# Shaping a minibinder against a bacterial globin sensor

An arginine stands at one edge of this site, offering a positive charge, hydrogen-bond donors and a long flank to pack against. Beside it lie hydrophobic side chains, histidines and more charged residues. The target is a bacterial globin-sensor domain-containing protein, possibly just one domain of it, and the binder is a 66-residue helical miniprotein.

Target sequence: MNAQASEKVLNRKLAMLGVDDRVRATLRPVARTLDVFLDGIVERFYGHMRTFPEGRRIFAEPAMVESLKARQMAHWKRLFECRLDADYMAHALRIGRAHYDRGVAPYLYIAGYNFFQCELMGAVSDQFRGDRRLTDMLTSITRVVSLDMDLAISVYTREIWNRRDETVEI

Starting binder: GKSYDEKELQKLLRNLREGDDNSFALFFAFQYAKENPDDQEEVARRILEAIPNEDDKKLFESAVKS

Every structure and outcome here is a model's prediction, untested by experiment. Each design is built from, and compared with, the baseline, meaning the best design so far. All changes are to the binder.

## 1. E35N

Binder Glu35, in helix 2, forms a salt bridge with target Arg102. The predicted outcome of E35N is a loss of affinity. The variant has no reliable pose, but a shorter, neutral asparagine probably cannot replace the charge pairing. Glu35 stays.

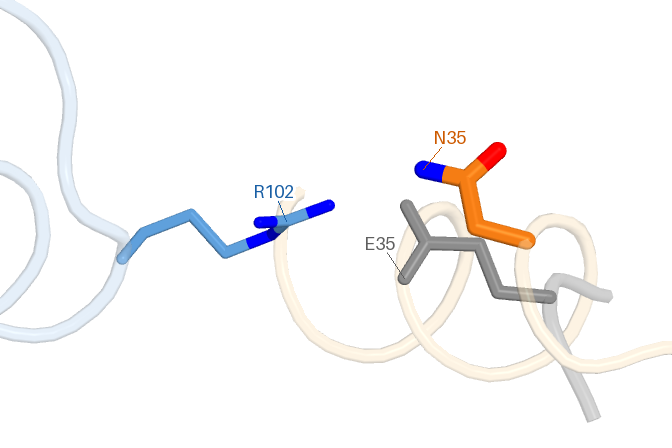
E35N beside target Arg102, with the old side chain gray, the new one orange and target residues blue. Dashes in these pictures mark polar contacts in a single prediction; the text follows the consensus of the predictions, so the two can differ.

## 2. F27L

Binder Phe27, in helix 2, lies against target Ile58, Phe59, Met64 and Leu68. Taken alone, the F27L variant may well bind more tightly than the baseline, by prediction. Leucine keeps only the Ile58 contact, while binder Ser23 reaches target Leu68 and the binder's Glu18 backbone hydrogen-bonds to target Arg94. A smaller hydrophobe may let the binder seat better. F27L joins the baseline.

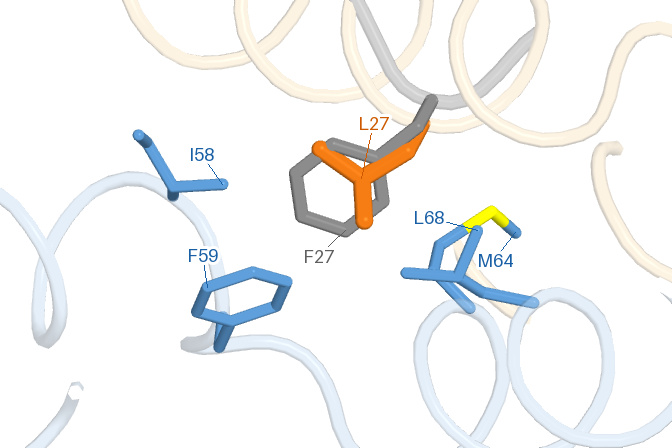
F27L with target Ile58, Phe59, Met64 and Leu68.

## 3. F28Y

Next along the binder helix, Phe28 touches target Ala98, His99, Arg102 and Val104. As I read the prediction, F28Y makes little difference to binding. Tyrosine keeps those contacts, reaches Ile58 and hydrogen-bonds to His99. The new bond may merely repay the cost of taking the hydroxyl out of water. Phe28 stays.

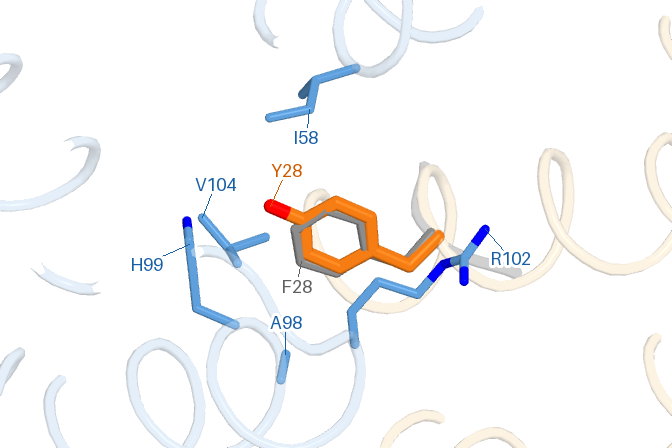
F28Y with target Ile58, Ala98, His99, Arg102 and Val104.

## 4. N15T and L27D

Binder Asn15, in helix 1, touches target Ala98 and hydrogen-bonds to Asp101, while binder Leu27 rests on target Ile58. Together, these changes sharply reduce predicted binding, and no dependable pose emerges. Burying aspartate among hydrophobes is the likelier problem, though threonine may also lose the hydrogen bond. Neither change is kept.

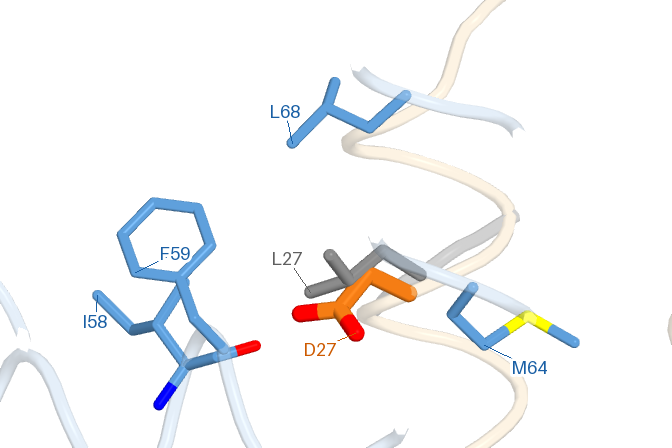
L27D laid onto the earlier design's pose, with target Ile58, Phe59, Met64 and Leu68.

## 5. E8R

Binder Glu8, in helix 1, only grazes target Asp101. Carrying E8R, the modelled complex appears less stable than the baseline. The new arginine sits close to target Arg102, so repulsion is a plausible cause. The change is dropped.

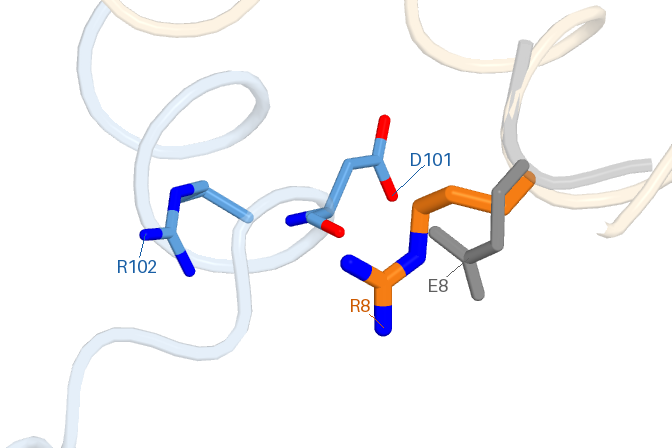
E8R with target Asp101 and Arg102.

## 6. D21Y and L59W

Binder Asp21, in the loop before helix 2, hydrogen-bonds to target His91. Binder Leu59, in helix 4, contacts target Ala63 and Met64. The prediction for D21Y with L59W is strongly unfavorable, and the pose is uncertain. Either large ring could crowd the interface, and their effects cannot be separated. The baseline stands.

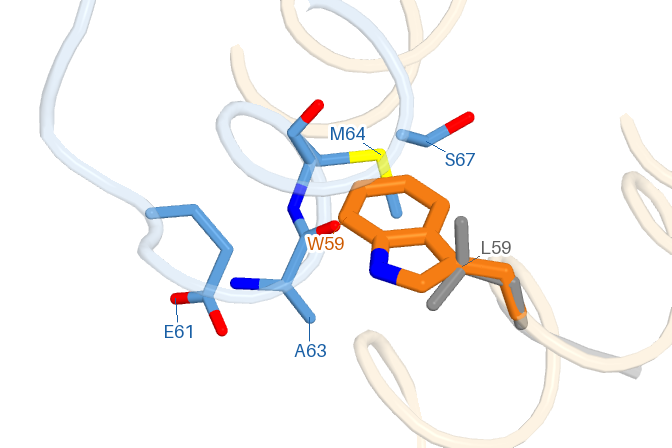
L59W laid onto the earlier design's pose, with target Glu61, Ala63, Met64 and Ser67.

## 7. Q31K

Binder Gln31, in helix 2, hydrogen-bonds to the backbone of target Arg57 and Ile58 and leans on Ile58. For Q31K, the predicted outcome is a large loss of affinity. Lysine keeps the packing and the Arg57 bond but loses the bond to Ile58. It also brings positive charge near target Arg102, so the neutral amide probably suits this spot better. Gln31 stays.

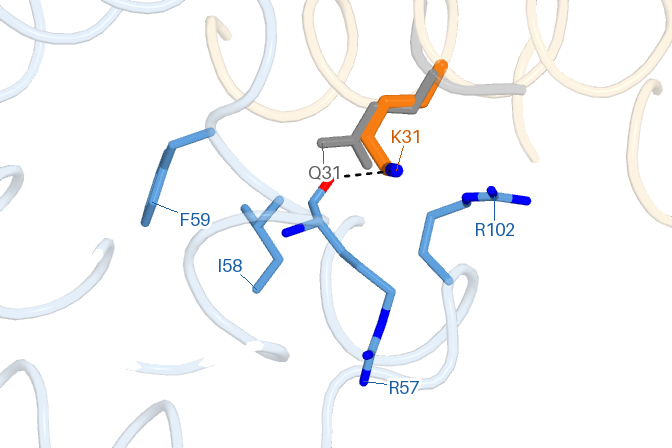
Q31K with target Arg57, Ile58, Phe59 and Arg102.

## 8. E8L and L12Y

In binder helix 1, Glu8 and Leu12 make only glancing contact with target Asp101 and Arg102, respectively. This double variant may well bind more tightly than the baseline, according to the model. Leu8 remains peripheral, while Tyr12 lies against Arg102 and hydrogen-bonds to it. That makes tyrosine the likelier contributor, although this design does not isolate it. Both changes carry forward.

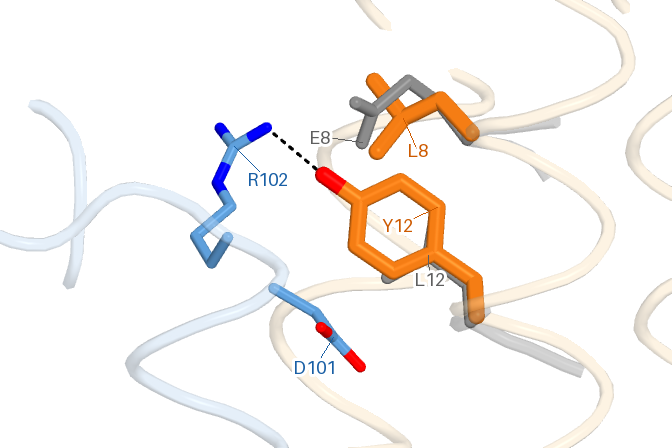
L12Y and E8L with target Asp101 and Arg102.

## 9. Q31M and E35Y

Binder Gln31 now hydrogen-bonds to target Arg102 as well as to the Arg57 and Ile58 backbone, and binder Glu35 still pairs with Arg102. As I see it, Q31M with E35Y is a major predicted loss for binding. No trustworthy pose results. Methionine lacks the amide and tyrosine lacks the charge, so either could undo this polar network. Both are discarded.

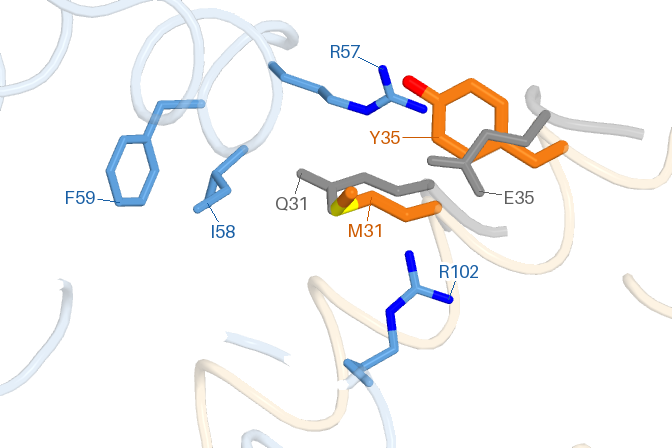
Q31M and E35Y with target Arg57, Ile58, Phe59 and Arg102.

## 10. R14E and F28V

Binder Arg14, in helix 1, sits near the like-charged target Arg97, and binder Phe28 covers target Ala98, His99, Arg102 and Val104. What this pair does, basically, is cut predicted binding steeply. Glu14 finds no lasting partner, and Val28 touches only Arg102. Losing the ring's packing probably matters, but the charge reversal may share the blame. Neither is kept.

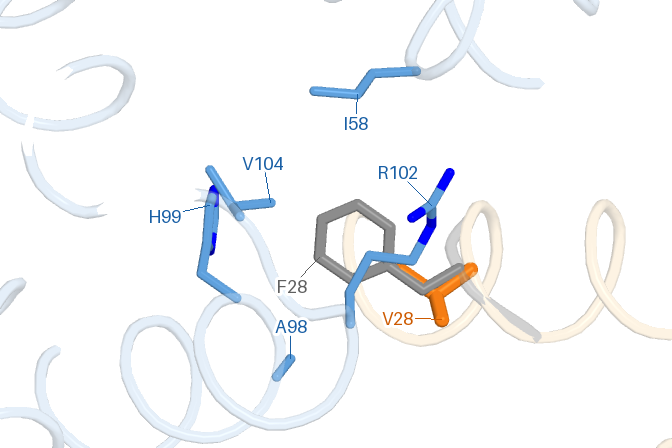
F28V with target Ile58, Ala98, His99, Arg102 and Val104.

## 11. S23G and F24W

Binder Ser23, in the loop, touches target Leu68 and Arg71. Binder Phe24, in helix 2, sits among target Leu68, Ile95 and His99. Carrying S23G and F24W, the modelled complex appears more stable than the baseline.

Tryptophan keeps the old contacts and reaches target Phe59, while glycine hardly meets the target. The binder loop also rearranges, with Asp20 taking over from Asp21 in hydrogen-bonding to target His91. The larger ring may fill the pocket better and glycine may give it room, but neither is tested alone. Both enter the baseline.

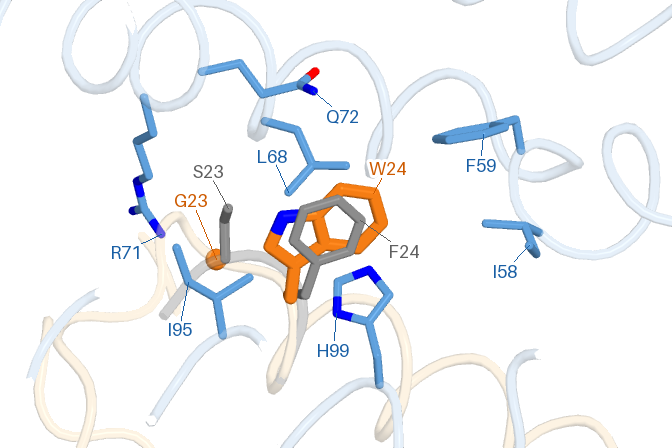
F24W and S23G with target Ile58, Phe59, Leu68, Arg71, Gln72, Ile95 and His99.

## 12. Y12I

Binder Tyr12 rests against target Arg102. The prediction for Y12I is unfavorable. Isoleucine still touches the arginine, and some binder loop contacts slip. Since mere contact survives, the aromatic face or its hydroxyl is probably what suits Arg102. Tyr12 stays.

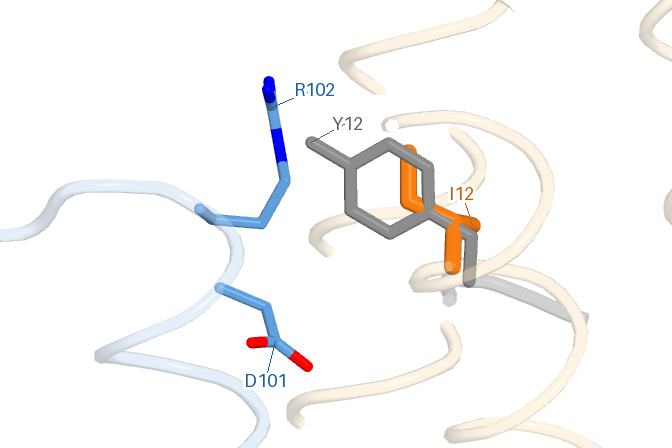
Y12I with target Asp101 and Arg102.

## 13. N22M and F60D

Binder Asn22, in the loop, touches target Arg71 and Ile95 and hydrogen-bonds to His91. Binder Phe60, in helix 4, just brushes target Met64. The predicted outcome is a large loss of affinity, with no well-defined pose. Methionine gives up the amide, and aspartate could disturb the binder's own hydrophobic packing, so either may be responsible. The baseline is unchanged.

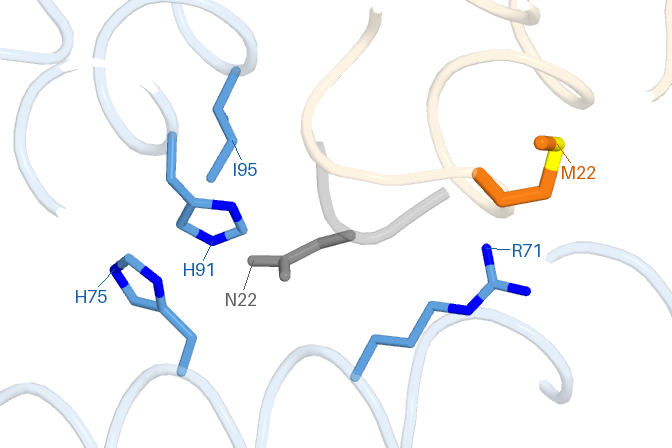
N22M laid onto the earlier design's pose, with target Arg71, His75, His91 and Ile95.

## 14. A25D

Binder Ala25, early in helix 2, has only marginal contact with target Ala98. Taken alone, A25D may well give tighter binding than the baseline, as modelled. Aspartate is just as marginal, so direct contact does not explain the gain. Elsewhere, binder Asn15 and Glu18 engage target Arg97, and the Glu18 backbone bonds to target Arg94. The new charge may suit this arginine-rich area or steady the start of the helix. A25D is adopted.

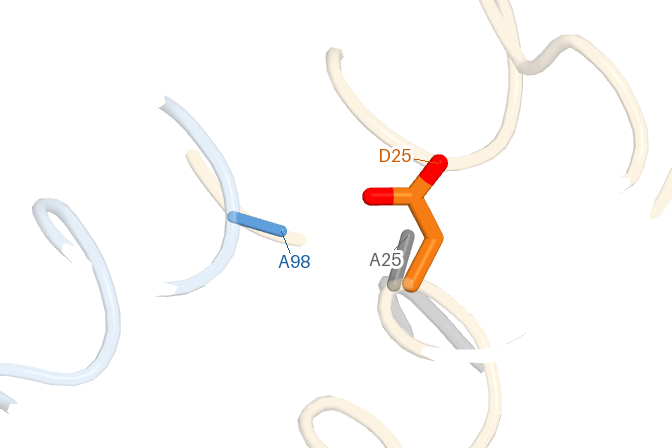
A25D with target Ala98.

## 15. N22D

Binder Asn22 now touches target Ile95. To my eye, the prediction makes N22D a loss for binding. Aspartate keeps that contact, but binder Asp20 stops packing against target Arg94, and binder Leu27 leaves target Leu68. A charge may be costly beside isoleucine and within an already acidic loop. Asn22 stays.

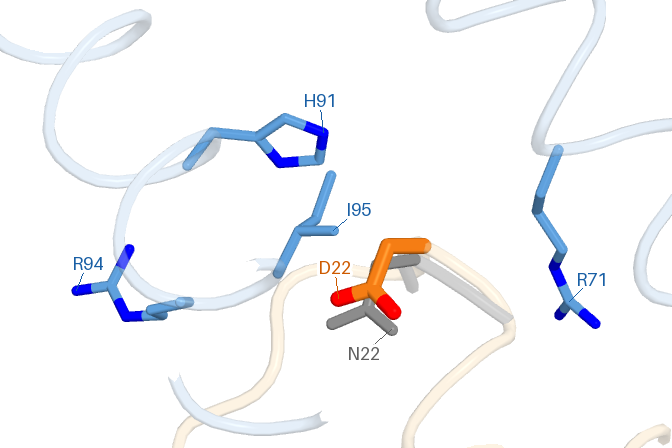
N22D with target Arg71, His91, Arg94 and Ile95.

## 16. G23W

Binder Gly23 scarcely touches target Leu68 and Arg71. What G23W does is greatly reduce predicted binding. The new ring contacts target Leu68, Arg71 and Gln72, but binder Trp24 loses Leu68 and Gln72, and binder Asp20 loses its salt bridge with target Arg94. The added bulk seems to displace better interactions. Gly23 stays.

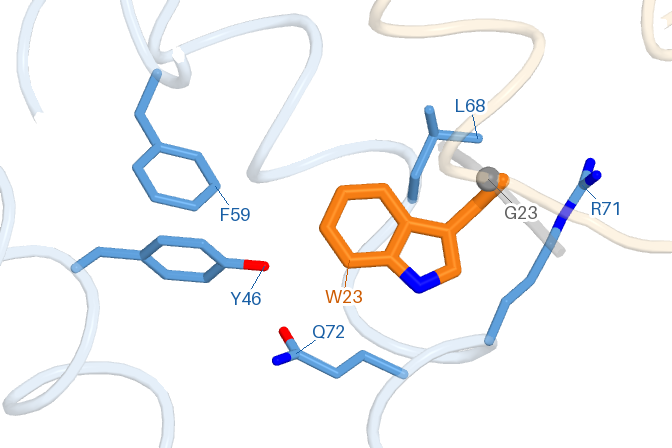
G23W with target Tyr46, Phe59, Leu68, Arg71 and Gln72.

## The resulting binder

Design 14 is the best overall, combining E8L, L12Y, S23G, F24W, A25D and F27L. It is predicted to bind far better than the starting design, and its interface is modelled with confidence.

Final binder: GKSYDEKLLQKYLRNLREGDDNGWDLLFAFQYAKENPDDQEEVARRILEAIPNEDDKKLFESAVKS

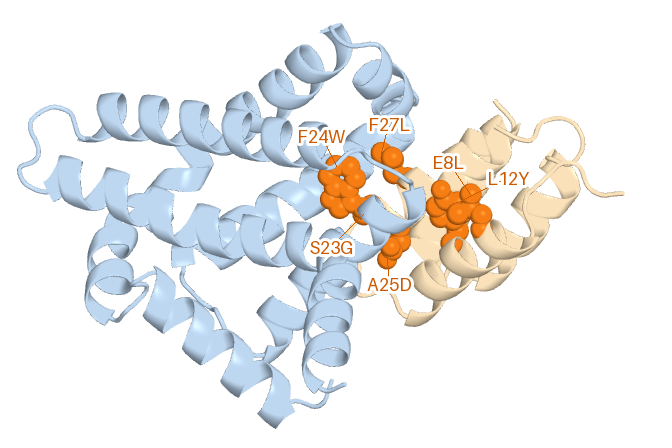
The whole final complex, with the target pale blue, the binder pale orange and side chains that differ from the start as orange spheres.

## What this target wants

The predictions favor a carefully sized hydrophobic face on binder helix 2. Tryptophan at 24, paired with glycine at 23, fits among target Phe59, Leu68, Ile95 and His99. Leucine at 27 suits Ile58, Met64 and Leu68 better than phenylalanine does, and either phenylalanine or tyrosine at 28 covers Ala98 and His99.

Around target Arg102, they favor tyrosine at binder position 12, a neutral glutamine at 31 that also reaches the Arg57 and Ile58 backbone, and glutamate at 35. Near the binder loop, they prefer aspartate at 25 but asparagine at 22, so negative charge helps only in certain places.

They disfavor positive charge at binder positions 8 and 31, loss of the acid at 35, and a bulky ring at 23. Aspartate at 27 and valine at 28 also look risky, though each appears only alongside another change. Added contacts alone do not ensure a predicted gain, so check what a new side chain displaces.